The target is a protein from Candidatus Saccharibacteria that contains a valyl-tRNA synthetase tRNA-binding arm domain, and the sequence used here may cover only part of it. The site is mostly helical, with contributions from loops and strands, and mixes hydrophobic side chains with polar and charged ones.

Target sequence: MLNCQGNKKYRLLYGNDSLIADNQDTIKHLMRLEAIEHTDQPRGLRLAAANREAWLDIDSETLYQHQENLEMRLAEARQKLAGLKKRLENPTYVEKAPAHLVEETREQLAEQEKIITRLVSELEVISLK

The starting binder is an 82-residue minibinder: DNSLQFRIFLIELLLKFLEFIQGGDGERFEKFIKYFEKIQDKFEENPELMEKYYDVFQDYLYRGFDDPDEAAEFFIAILEER

In silico complex, binder last:
Amino acid sequence: MLNCQGNKKYRLLYGNDSLIADNQDTIKHLMRLEAIEHTDQPRGLRLAAANREAWLDIDSETLYQHQENLEMRLAEARQKLAGLKKRLENPTYVEKAPAHLVEETREQLAEQEKIITRLVSELEVISLK
Amino acid sequence: DNSLQFRIFLIELLLKFLEFIQGGDGERFEKFIKYFEKIQDKFEENPELMEKYYDVFQDYLYRGFDDPDEAAEFFIAILEER
């Protein structure tokens, strides 16, 4: 269950980034941040998908909960991938199913591989501190 | 906690949209900001909508947008929940 009623305000840290610097007030307001500030000593959780020098300065309990959610999603994606691989390793399916369905299965497999790669990268960011 | 993942996701999405409208006119910026506030409020009140649209938002975070007006139309559609 999301804890929306007790909303914790986070601090956003950023490095050498003019987009964030030029939009500080807007970002702080929209994301309901406690603070947004430049730092030369980044800490906390990197916002890796933004592909920018930005971090949330979060405590260890919150970080562990986030890590657990990511690990759960990774396990789900790996389970989906394993099922797709089993279908493609089945000669009856590959030989007898319509070609477009086999192609869709291969596309789904590629998509799960992208999701897994992203989740692994997010977990590596957490383990780096 | 889905709340932190949601916050991270929204911050990353906001940064991507600011990148797209960088150098745009003030009317486009104000329009986008208003829509983003409504989206944030809607997802906070209805966290299940994040799960429903997760893959779509993930695709936007990964690939970005080519056209800021297309991005705005996409957010309008989400707010209307089609």

Binder helix 1 lies along target Y10, I27, M31, L47 and A50. Helix 2 meets target L30 and R32, and helix 3 reaches target R73 and R118. All structures are modelled, and every gain, loss or tie described here is a computational estimate, not a measurement. Edits are always to the binder, and each candidate is built on and compared with the current lead, initially the starting design.

The first candidate is I11→L + E44→F. I11, in helix 1, rests against target M31, L47 and L56, and E44, in helix 2, forms a salt bridge with target R32. The pair is predicted to be harmless and is not kept. Leucine holds target M31 and L47 but not L56, and phenylalanine finds no lasting partner. The lost contacts may be dispensable, though each edit could mask the other's effect.

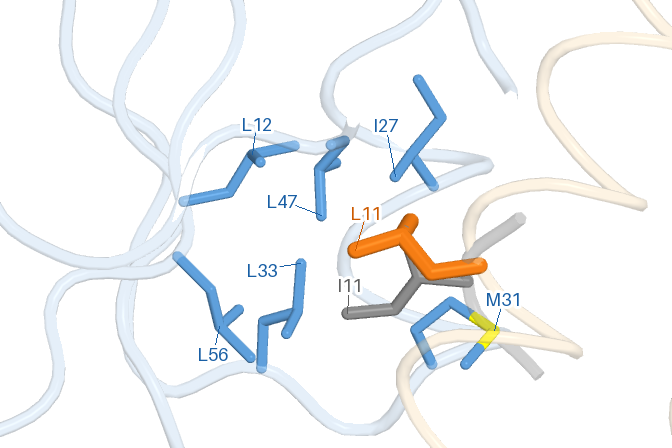
I11→L near target M31, L47 and L56, with the old side chain gray, the new one orange and target residues blue. In every panel, a dashed line is a polar contact in that particular model; the discussion ignores those that don't recur across predictions.

L4→A shortens a helix 1 side chain that lies against target Y10 and H66. Predicted affinity is lower. Alanine only grazes target Y10 and L56, and a methyl group is probably too small to fill the space between the two rings.

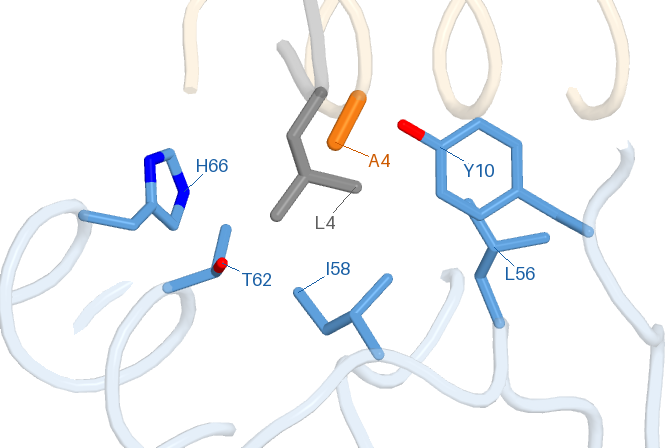
L4→A with target Y10, L56 and H66.

R7→W replaces a helix 1 arginine that leans on target Y10. The candidate scores level with the current lead and is set aside. Tryptophan touches target M1, Y10, M31, L33 and L56 and hydrogen-bonds to the M31 backbone, while binder I11 loses target L56. There seems to be room for a large ring, but more contacts bring no predicted gain.

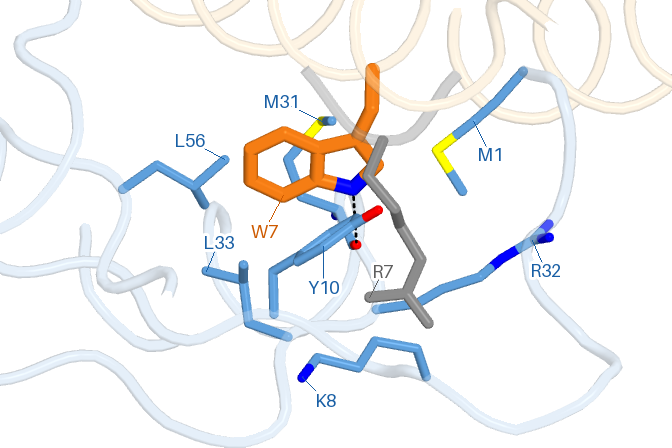
R7→W with target M1, Y10, M31, L33 and L56.

E45→D trims a methylene from a helix 2 residue that has no stable contact with the target. The edit is expected to help, and this candidate becomes the current lead. Aspartate has no stable partner either, so the contacts do not explain the gain.

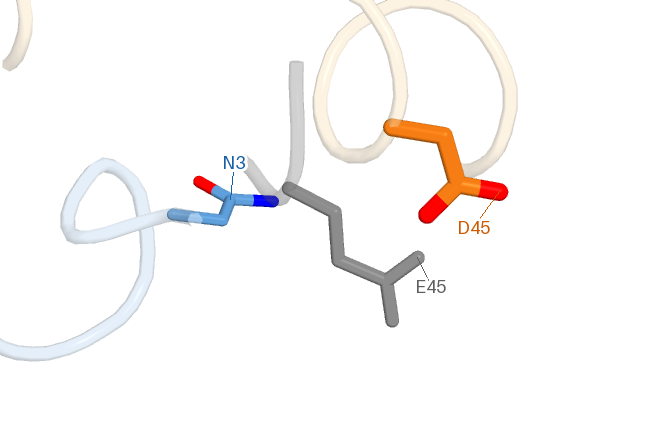
E45→D with target N3.

E44→H alters the helix 2 glutamate that pairs with target R32. It is predicted to destabilize the complex. Histidine just brushes target G6, binder D41 pairs with R32, and binder D55 loses its salt bridge to target R118. Losing the acid may contribute, but the earlier tie with phenylalanine here suggests that charge is not the whole explanation.

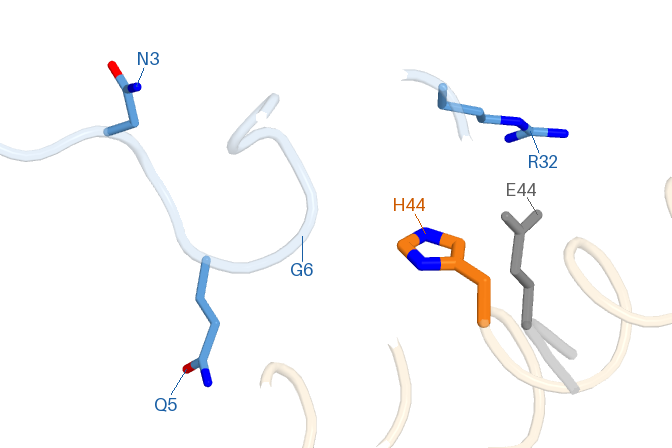
E44→H with target G6 and R32.

D59→E lengthens a helix 3 acid that only skims target K114 and R118. Predicted affinity is about the same, so D59 stays. Glutamate lies against target K114 without forming a salt bridge, and such a contact between flexible, charged side chains is probably worth little.

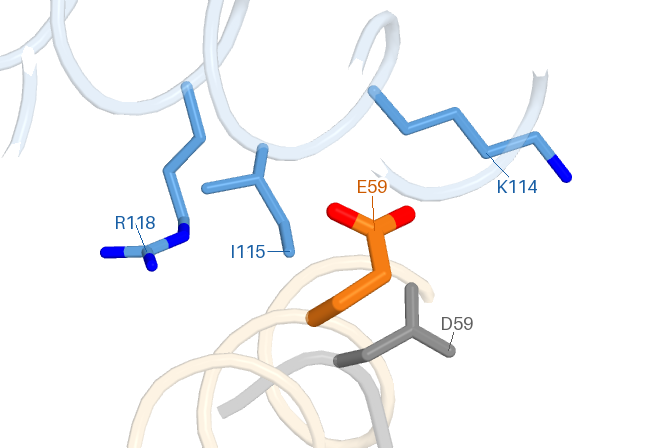
D59→E with target K114, I115 and R118.

L14→I swaps in an isomer where helix 1 meets target I27, L30 and M31. The candidate scores far below the current lead. Isoleucine keeps target L30 and M31 but misses I27, and binder I8, L10 and L18 each lose a contact too. Branching closer to the backbone likely spoils the fit and shifts the helix, even though size and hydrophobicity are unchanged.

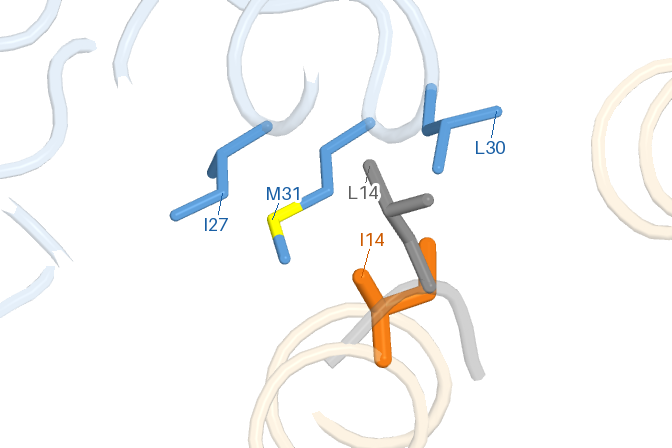
L14→I with target I27, L30 and M31.

I8→L + E44→K changes a helix 1 residue that sits on target L45 and L47, along with the acidic partner of target R32. The combination is expected to hurt. Leucine retains only target L45, and lysine hydrogen-bonds to target N7 in place of the salt bridge. Looser packing or a positive charge near R32 could be responsible.

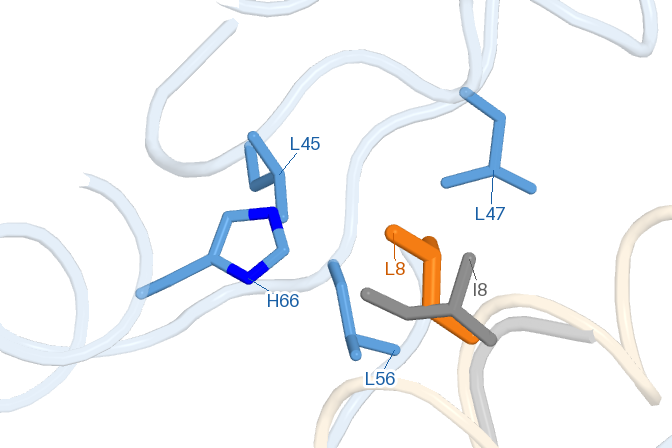
I8→L with target L45, L47 and L56.

R7→Q + L15→I makes two edits in helix 1. In the current lead, R7 touches target Y10 and hydrogen-bonds to the target K8 backbone, while L15 contacts target I20 and I27. Predicted affinity drops. Glutamine stays on target Y10 and bonds to the M31 backbone, and isoleucine trades both of leucine's partners for target A50. That lost hydrophobic packing is a plausible cause, though neither edit is tested alone.

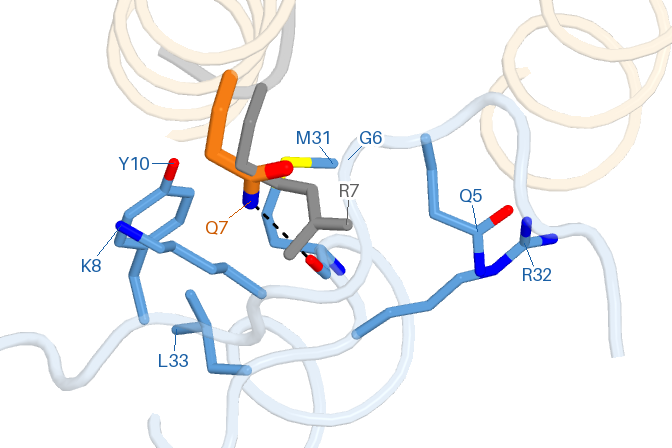
R7→Q with target K8, Y10 and M31.

L10→M + E12→A also falls within helix 1. L10 touches target M31, and E12 lies over target L47, A49 and A50, hydrogen-bonding to the backbone of A48, A49 and A50. Together the edits are predicted to be harmful. Methionine keeps target M31, but alanine loses L47 and all the hydrogen bonds. Position 12 is the likelier source, since backbone NH groups make good partners for a carboxylate.

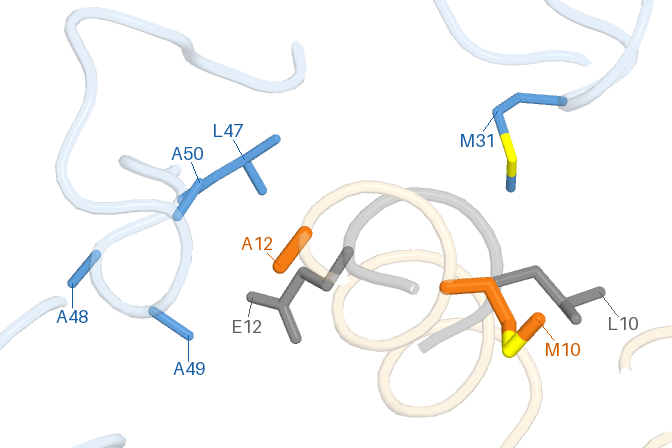
E12→A and L10→M with target M31 and L47 to A50.

Q5→E + Y54→L edits both sides of target R73. Q5, in helix 1, hydrogen-bonds to it and to target N69, and Y54, in helix 3, lies against it. This candidate scores below the current lead. Glutamate forms a salt bridge with R73 but drops N69, and leucine makes no lasting contact. The new charge pair apparently does not make up for what is lost.

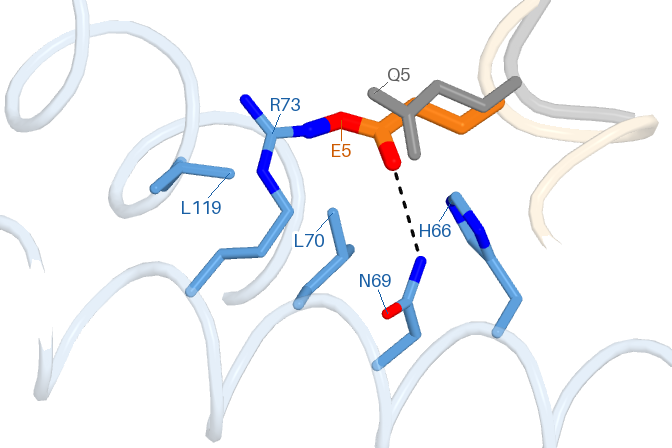
Q5→E with target N69, L70 and R73.

F6→Y adds a hydroxyl to a helix 1 ring with no regular partner on the target. The edit is expected to hurt. Tyrosine only grazes target R73, while elsewhere binder F36 leaves target L30 and binder D55 loses its bridge to target R118. The local contacts offer no clear reason.

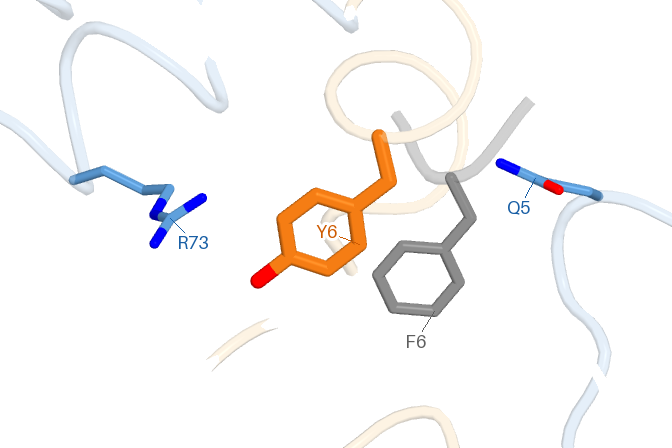
F6→Y with target Q5 and R73.

F6→W + Q22→K enlarges that same ring and changes a loop residue that touches target L19. The pair is predicted to be harmless and is not carried forward. Tryptophan stays clear of the target, and lysine keeps the L19 contact, probably because its methylene groups serve as well as glutamine's.

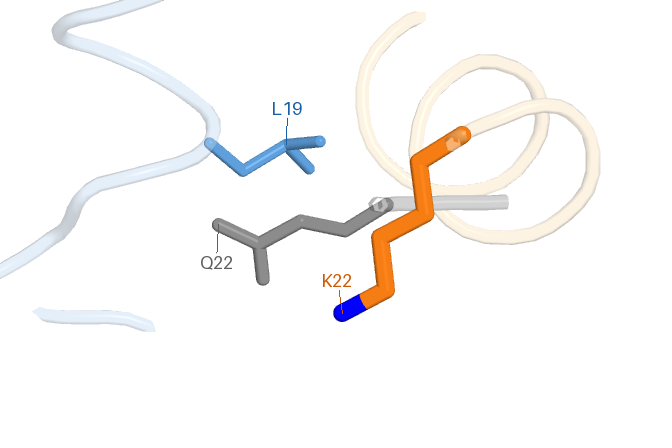
Q22→K with target L19.

In S3→N + Q58→E, the helix 1 serine barely reaches target Q5, and the helix 3 glutamine rests on target R118. Predicted affinity is lower. Asparagine hydrogen-bonds to target N7, but glutamate makes no steady contact, despite having the right charge for an arginine. Losing the R118 contact may matter, though the two edits cannot be separated.

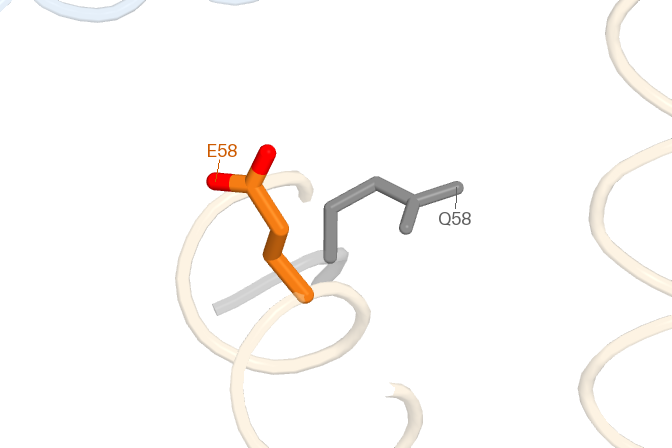
Q58→E, with the old binder laid onto the new pose and no target residue close enough to draw.

I33→L moves the branch point of a helix 2 side chain that contacts target L30. It is predicted to destabilize the complex. Leucine touches both target T26 and L30, while binder F36 loses L30. The new shape may disturb how helix 2 sits, although F36 loses that contact in several unrelated candidates too.

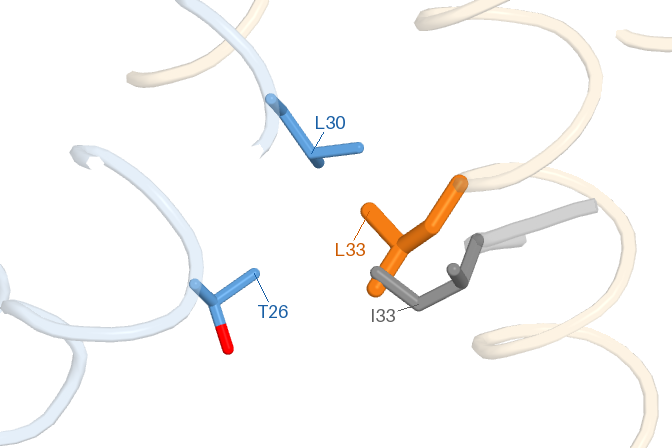
I33→L with target T26 and L30.

E12→Q neutralizes the helix 1 acid that covers target L47, A49 and A50 and bonds to the backbone of A48 to A50. The candidate scores below the current lead. Glutamine makes the same set of contacts, which suggests that the charge itself counts. A carboxylate generally accepts stronger hydrogen bonds than an amide, and this reading also fits the alanine result.

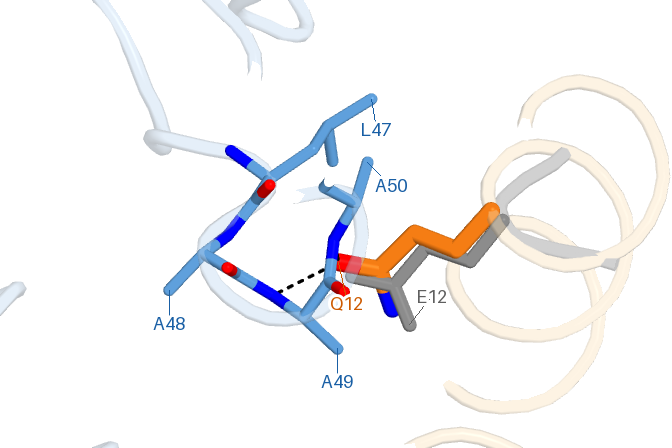
E12→Q with target L47, A48, A49 and A50.

P47→V replaces a helix 3 proline that makes only glancing contact with target L2. The edit is predicted to be harmful. Valine has no stable partner, and the interface shows no other change. Proline may help set the start of the helix, but the contacts cannot show this.

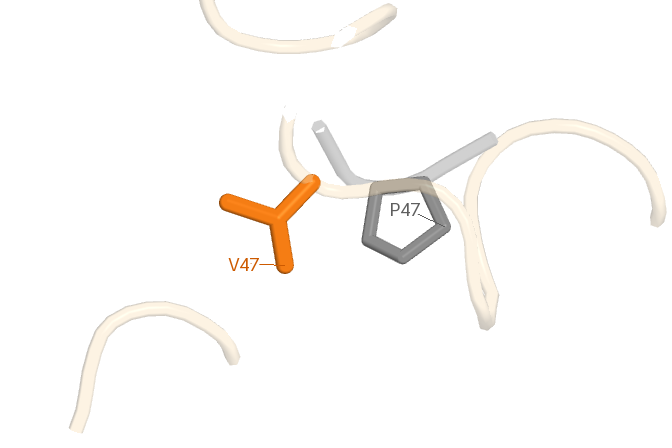
P47→V, with the old binder laid onto the new pose and no target residue close enough to draw.

P47→H + D55→N changes that proline together with a helix 3 aspartate that touches target I115 and forms a salt bridge with target R118. Predicted affinity falls. Histidine makes no lasting contact, and asparagine keeps I115 but exchanges the salt bridge for a hydrogen bond to target E111. Since replacing the proline alone is already expected to hurt, the loss cannot be pinned on the missing charge.

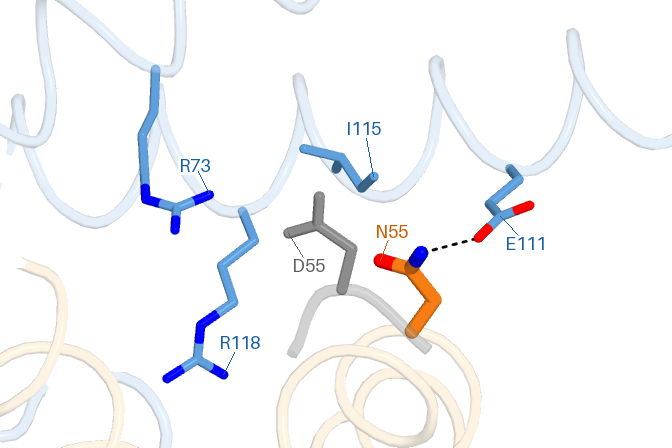
D55→N with target E111, I115 and R118.

F6→Q + R7→L alters neighbors in helix 1. F6 has no regular target partner, and R7 contacts target Y10 and the K8 backbone. The pair is predicted to stabilize the complex and becomes the current lead. Glutamine stays off the target, leucine lies against target Y10 and L56, and binder Y62 gains a hydrogen bond to target S121. A compact hydrophobe may suit this spot better than tryptophan or a polar side chain, and removing an unused aromatic may also help. Neither edit is tested alone.

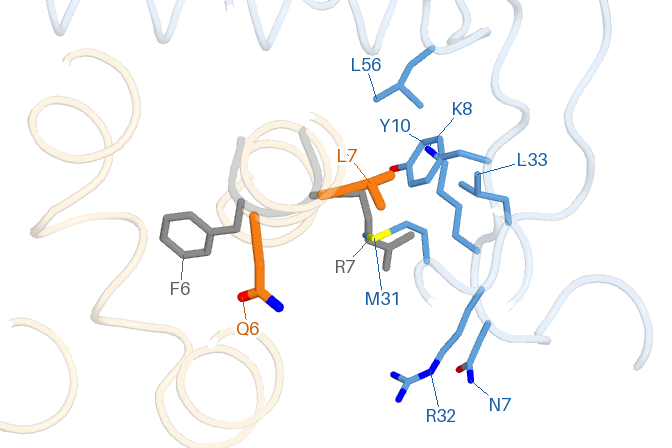
R7→L and F6→Q with target Y10, M31, L33 and L56.

That candidate is the best overall. It carries F6→Q + R7→L + E45→D, scores above the starting design and has a confidently predicted interface.

Final sequence: DNSLQQLIFLIELLLKFLEFIQGGDGERFEKFIKYFEKIQDKFEDNPELMEKYYDVFQDYLYRGFDDPDEAAEFFIAILEER

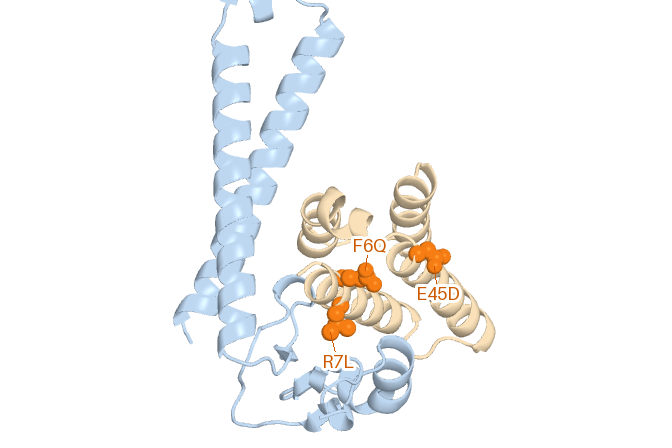
The final complex, with the target pale blue, the binder pale orange and the side chains that differ from the start as orange spheres.

The predictions favor a binder whose first helix presents closely fitting aliphatic side chains. Leucine at 14, against target I27, L30 and M31, is the clearest case, and leucine at 4 is preferred to alanine against target Y10 and H66. With less certainty, because they are edited only in pairs, the predictions support I8 on target L45 and L47, L15 near target I20, and L7 on target Y10 and L56 alongside Q6. Position 11 appears to accept either isoleucine or leucine.

Among polar contacts, the best-supported preference is glutamate at 12, facing the target backbone around A48 and A49. The best design also keeps Q5 on target N69 and R73, E44 on target R32, Y54 on target R73, and D55 and Q58 on target R118, though their individual contributions are less clear. It retains I33 against target L30, and D45 and P47 are favored for reasons the contacts do not reveal.

The changes the predictions argue against are shrinking position 4, neutralizing position 12, replacing P47 and treating leucine and isoleucine as interchangeable, above all at 14. Extra bulk or a complementary charge is not enough to raise predicted affinity on this surface.